Nanobody substitutions against an EfeO-type cupredoxin-like protein

Target sequence: MAAAPAAHAARAAATKVTIAGFAYSPGTLTVGRGTTVTWTNTDAAPHTVTSEGGGPLRSATLRAGDSYTFTFNSPGTYSYFCTFHPHMHGTVVVR

Starting nanobody sequence: QVKLEESGGGLVQAGGSLRLSCAASERTFNSNSAAWFRQAPGAEREFVAVITPKGDITYYADSVKGRFTISRDNAKVTVYLQMNNLKREDTAVYFCAVGEGRRGSYSGGVDQYWGQGTQVTVSS

Predicted complex (target, then binder):
Amino acid sequence: MAAAPAAHAARAAATKVTIAGFAYSPGTLTVGRGTTVTWTNTDAAPHTVTSEGGGPLRSATLRAGDSYTFTFNSPGTYSYFCTFHPHMHGTVVVR
Amino acid sequence: QVKLEESGGGLVQAGGSLRLSCAASERTFNSNSAAWFRQAPGAEREFVAVITPKGDITYYADSVKGRFTISRDNAKVTVYLQMNNLKREDTAVYFCAVGEGRRGSYSGGVDQYWGQGTQVTVSS
């Protein structure tokens, strides 16, 4: 009988960003390569997760309760914003 | 800070049209996205529409898409909601809102400011 796969901390690195109060929380997130980040909108207003410049983040419109996921495989600094609320900014730093 | 005044509400028959206006006291309004929300009696305030500062991007709640149009005239520091083919379900107090960047230069968030609302009543 196989031992349970080591219940070691080998779970996929996964981290949540909450969109609430017209802000991304946390506003700056530092993760390792291979981390999947999930944004969940808890505001009534719609929001997006859209890369500044030519970055890879490009969510659909997130209505209340909607989520967007992205897996970061390349190190770098990934700045993003909401297309409906341009002053609403966040950053993911991937090491 | 910015003050918002909604107007144009009233009583209208189902199938009819109304145009709401929201005039702002400060030209900083023009640098921020503006939105309409509505609240029916006993309900939570719900999103209706949003428009970006330049007016180039709009988004609508599913319940109003195709019937309502948000627009803005930055010279008049005003945002509009054209409401066509009105239904009884559209009866609510309509609120104009604007999001301003939080205090400081480059912040991570936005503060919402609200008008006092204008009543729209759709009769059958």

The target is an EfeO-type cupredoxin-like domain-containing protein from the Terrabacteria group, possibly just one domain of it. The site consists mostly of target loops: G21 and F22, A44 to P46, T61 and R63, and T83 to H87. The nanobody binder meets it with all three CDR loops and part of its framework. Residues are numbered sequentially along each chain, without an antibody numbering scheme.

Nothing here is measured: every structure and every effect on binding is a computed prediction. Each candidate is compared with the parent sequence, meaning the best design up to that point.

Does Y106->D in CDR3 weaken the interaction between binder and target? No, the interaction is predicted to tighten. The tyrosine packs against target H89, whereas the shorter, negatively charged aspartate only grazes it. Elsewhere, the binder's S31 backbone gains a hydrogen bond to target H87, and its T52 settles against target F84. The benefit may therefore come from a small shift in how the binder sits. D106 joins the parent sequence.

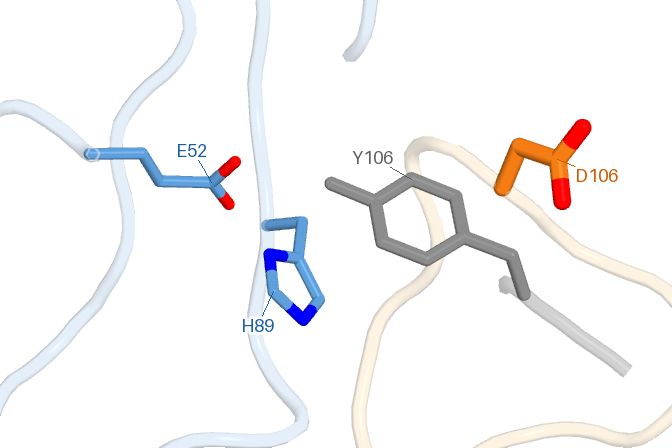
Y106->D near target E52 and H89, with the old side chain in gray, the new one in orange and target residues in blue. These views use one predicted model apiece and draw its polar contacts as dashes; some don't hold up in repeat predictions, and the text doesn't count them.

Is binding lost with G99->Q in CDR3? No, the model predicts a gain. Glycine has no side chain and makes no lasting contact here. Glutamine packs against target F22 and H85 and forms a hydrogen bond to H85. It plausibly fills unused space, with a length and a polar tip that suit these two rings. Q99 is carried forward.

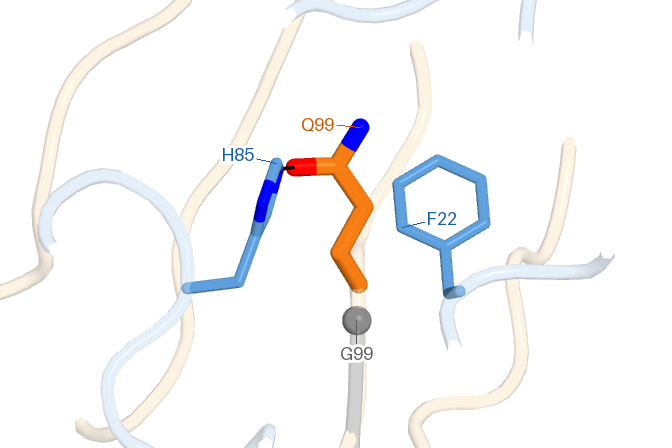
G99->Q with target F22 and H85.

How does Y59->A in CDR2 rate as a change to binding? Neutral, most likely, by the prediction. The tyrosine lies against target P46, T61 and F84, and alanine keeps only the F84 contact. Binder K65 also comes close to target R63, pairing two positive charges. These changes look unfavorable, so the contacts do not explain the tolerance. The parent sequence keeps Y59.

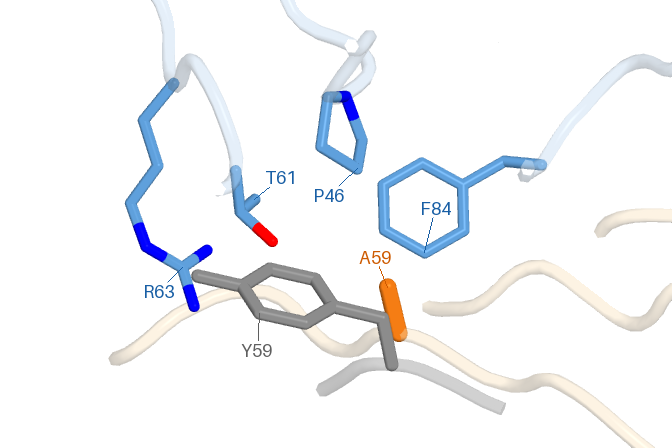
Y59->A with target P46, T61, R63 and F84.

Does S31->D in CDR1 weaken the interaction? No, the modelled interaction is essentially unaffected. Both residues form a hydrogen bond to target H87 through their backbone, which probably explains why a different side chain matters so little. S31 stays.

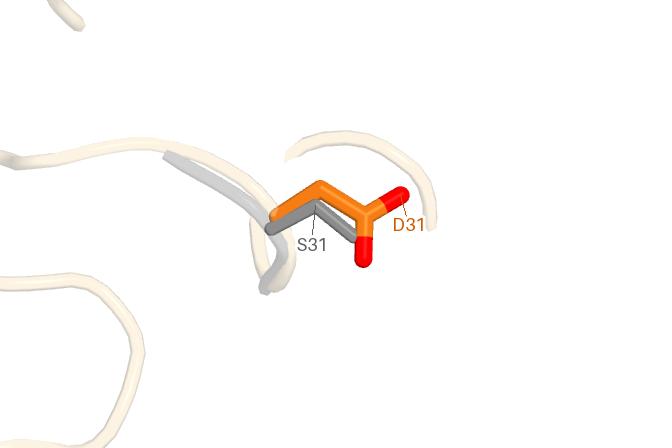
S31->D, with no target residue near enough to be drawn.

Is binding lost with G101->N and V110->I together in CDR3? Yes, predicted binding declines. Asparagine packs against target H87, which the glycine only brushes. Isoleucine retains the valine's backbone hydrogen bond to target F22 and its packing on F22 and H87, but loses touch with target M88. The hydrogen bond from binder S31 to target H87 also disappears. The added bulk may unsettle the fit around H87, though neither substitution can be blamed individually. Both are dropped.

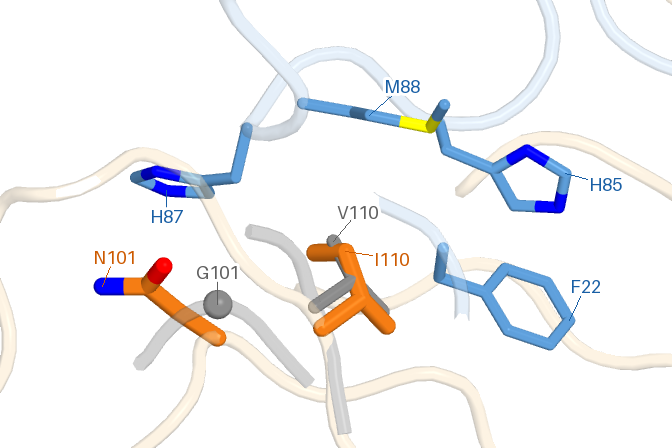
G101->N and V110->I with target F22, H85, H87 and M88.

How does S33->M in CDR1 rate? Very harmful, most likely, in the model. The small serine forms a hydrogen bond to the backbone of target F84. With methionine, the binder has no reliably predicted position on the target. A long, nonpolar side chain cannot replace the hydroxyl's bond and may not fit so near the target backbone. The parent sequence is unchanged.

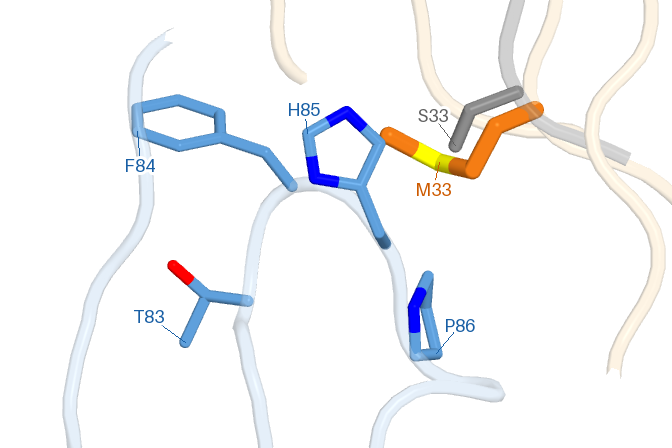
S33->M with target T83, F84, H85 and P86.

Does P53->L in CDR2 weaken the interaction? Yes, it is predicted to weaken it. The proline rests against target P86, while leucine finds no consistent contact, and binder S31 loses its hydrogen bond to target H87. Since both side chains are nonpolar, the difference probably lies in proline's compact ring and the restraint it places on the loop. P53 is retained.

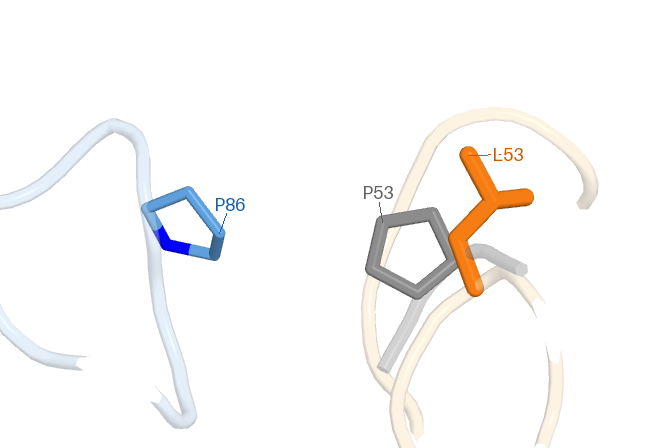
P53->L with target P86.

Is binding lost with S33->E in CDR1? Yes, predicted binding falls sharply. The serine's hydrogen bond to the backbone of target F84 gives way to a complex that cannot be modelled with confidence. Glutamate is polar, but it is also longer and charged, so polarity alone seems insufficient here. The candidate is set aside.

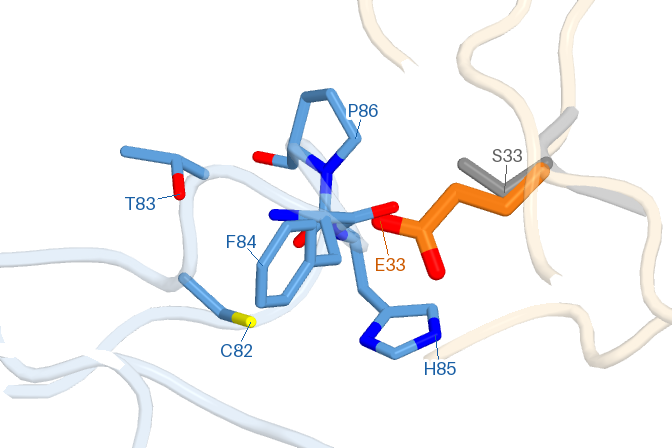
S33->E laid onto the parent's pose, with target C82 through P86.

How does Q99->P in CDR3 rate? The prediction points to serious harm. Proline still touches target F22 but gives up the glutamine's packing and hydrogen bond with target H85. Farther along the loop, backbone hydrogen bonds vanish between binder G108 and target H89 and between binder V110 and target F22, and V110 also leaves target H87. This spread of losses suggests that proline here distorts CDR3. Q99 remains.

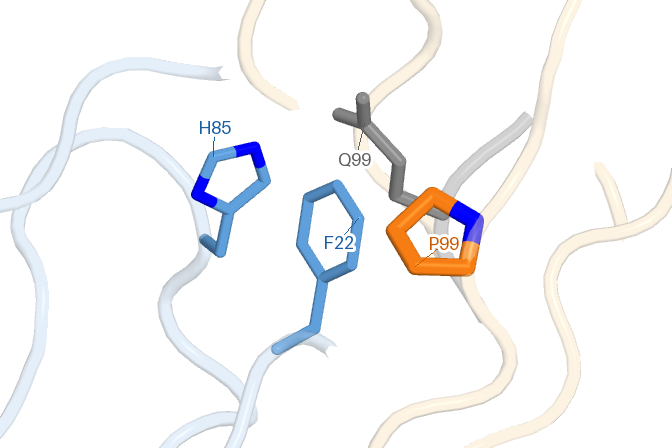
Q99->P with target F22 and H85.

Do G101->P and V110->A together in CDR3 weaken the interaction? No, the computed interaction tightens. Proline packs against target H87, which glycine scarcely reaches. Alanine keeps the valine's packing on target F22, lets go of target H87 and M88, and moves its backbone hydrogen bond from target F22 to G21. Binder F47 loses its packing on target A45, and the hydrogen bonds from binder Q99 to target H85 and from binder G108 to target H89 also go.

A stiffer loop with a smaller residue at 110 may fit well enough to outweigh these losses, but the two effects cannot be separated. Asparagine at 101 also reaches target H87 in the earlier pair, so that contact alone does not account for the gain. Both substitutions enter the parent sequence.

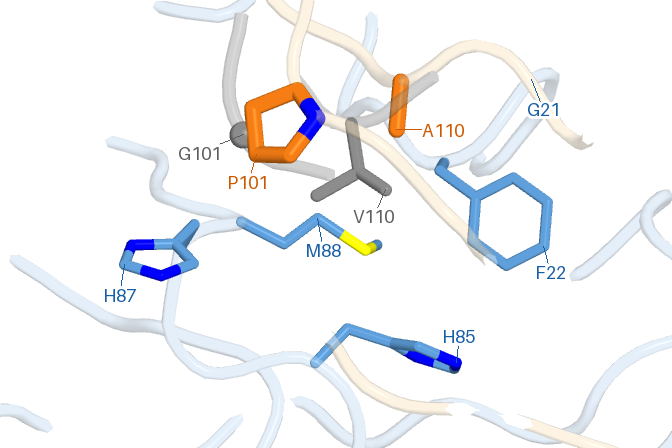
G101->P and V110->A with target G21, F22, H85, H87 and M88.

Is binding lost with S33->F in CDR1? Yes, a steep decline is predicted, and the model settles on no dependable binding arrangement. Phenylalanine puts a bulky ring in place of the hydroxyl that bonds to the backbone of target F84. Like methionine and glutamate, it is much larger than serine, which suggests that space here is tight. S33 stays.

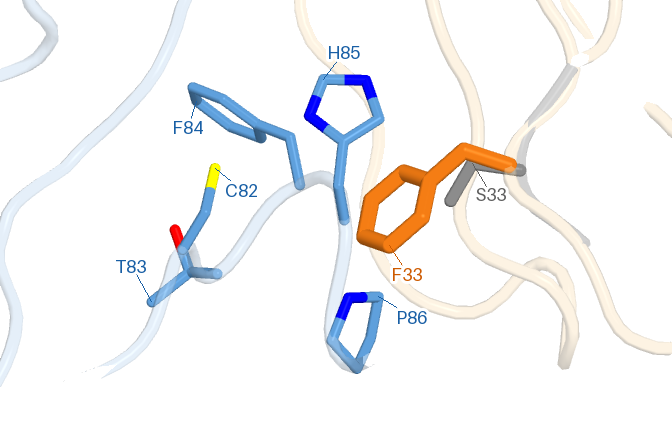
S33->F laid onto the parent's pose, with target C82 through P86.

How does Q112->W in CDR3 rate? Strongly harmful, most likely, according to the model. Glutamine packs against target F22, while the tryptophan candidate cannot be placed on the target with confidence. An aromatic partner for F22 might seem attractive, but the rigid double ring may need more room than the slender, flexible glutamine. The parent sequence keeps Q112.

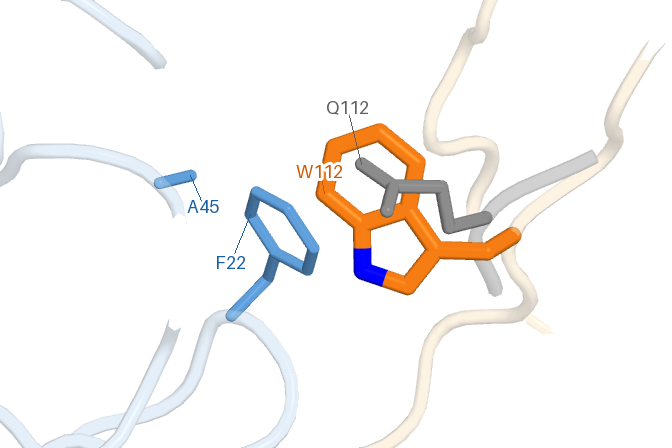
Q112->W laid onto the parent's pose, with target F22 and A45.

Do I57->Y in CDR2 and G109->S in CDR3 together weaken the interaction? Yes, the predicted interaction is much weaker. In the parent sequence, I57 packs against target F84, and G109 skims target G21, F22 and A23. The candidate's placement is too uncertain to read new contacts from. Tyrosine could crowd F84, or serine could disturb a loop shape that needs glycine, and the pair does not reveal which. Neither is kept.

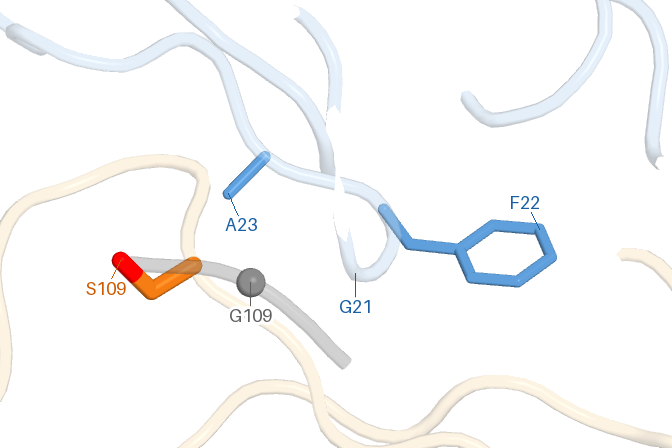
G109->S with target G21, F22 and A23.

Is binding lost with N32->V in CDR1 and P53->R in CDR2 together? Yes, binding is expected to decline. N32, hydrogen-bonded to target H87 in the starting design, only grazes it in the current parent, while P53 packs against target P86. Neither replacement holds a stable contact. Losing the proline contact echoes the leucine candidate, although valine may share responsibility. The parent sequence stands.

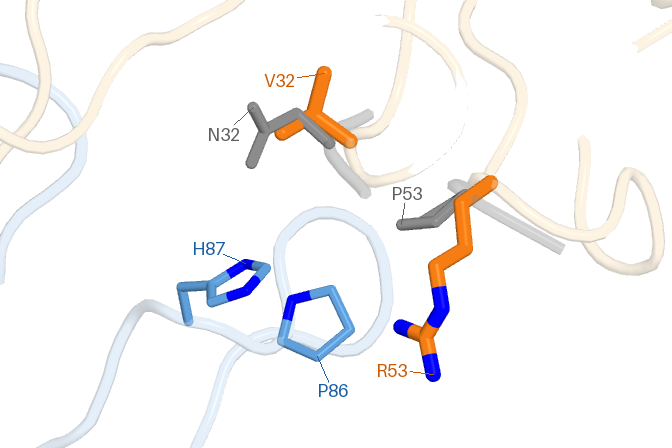
N32->V and P53->R with target P86 and H87.

How does Y59->L in CDR2 rate? Very harmful, most likely, as modelled. Leucine touches the same target residues as tyrosine: P46, T61 and F84. The backbone of binder Y60 gains a hydrogen bond to target R63, while binder P53 loses its packing on target P86. CDR2 may have shifted, but the contacts do not really explain why leucine fares so poorly when alanine is tolerated in an earlier parent. Y59 is retained.

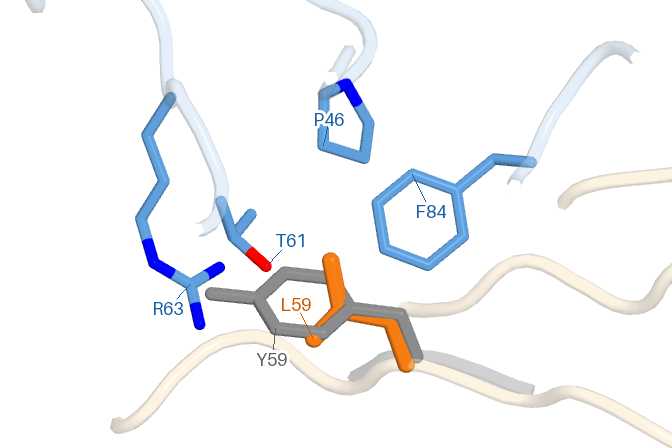
Y59->L with target P46, T61, R63 and F84.

Do Y59->R in CDR2 and G109->F in CDR3 together weaken the interaction? Yes, a large loss is predicted, with no trustworthy model of the complex. Arginine replaces the ring lying on target P46, T61 and F84 and could bring positive charge near target R63. Phenylalanine adds bulk where glycine passes close to target G21, F22 and A23. Either could be responsible, and both are discarded.

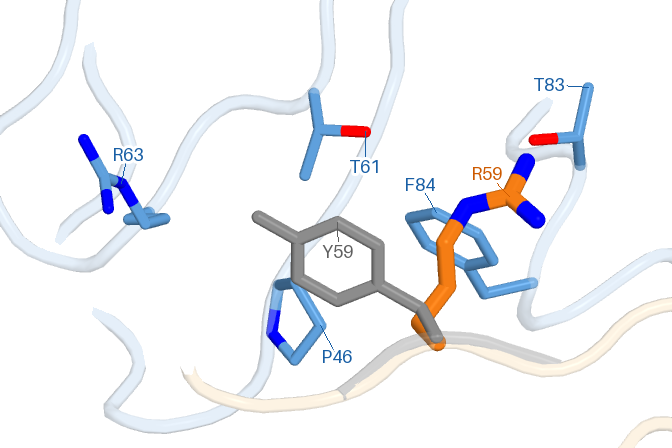
Y59->R laid onto the parent's pose, with target P46, T61, R63, T83 and F84.

The best design overall carries Y106->D, G99->Q, G101->P and V110->A, all in CDR3. It is predicted to bind far better than the starting nanobody, and its interface is modelled with confidence.

Final nanobody sequence: QVKLEESGGGLVQAGGSLRLSCAASERTFNSNSAAWFRQAPGAEREFVAVITPKGDITYYADSVKGRFTISRDNAKVTVYLQMNNLKREDTAVYFCAVQEPRRGSDSGGADQYWGQGTQVTVSS

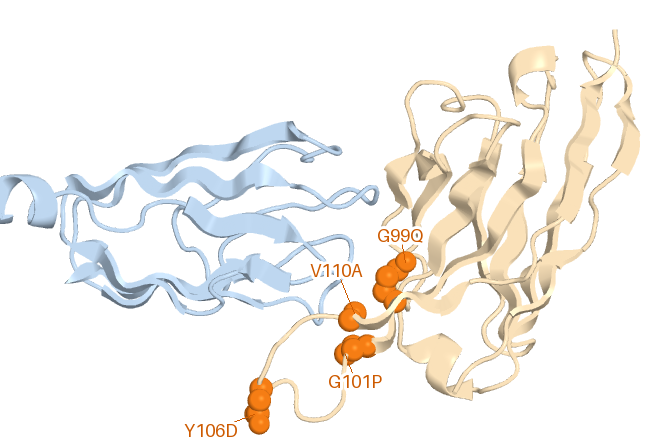
The final complex, with the target in pale blue, the binder in pale orange and the side chains that differ from the start as orange spheres.

The predictions favor a binder that packs closely around target F84 and F22. Binder V50, T52, I57 and Y59 cover F84, and a small serine at binder position 33 bonds to its backbone. Binder Q99, A110 and Q112 gather around F22, with Q99 also lying against target H85. Prolines at binder positions 53 and 101 meet target P86 and H87, the latter supported only in combination with A110. In the framework, binder F37 and F47 rest on target A45 and P46, and binder D62 forms a salt bridge with target R63, though none of these three is tested by substitution.

The model prefers aspartate to tyrosine at binder position 106, and tolerates aspartate at 31 and alanine at 59. It disfavors large side chains at 33, leucine at 53 or 59, proline at 99 and tryptophan at 112. Glycine is the cautious choice at 109, although its replacements appear only in pairs. Across this site, the predictions generally favor compact side chains that preserve the fit of the loops, with added reach where there seems to be room, as at binder position 99.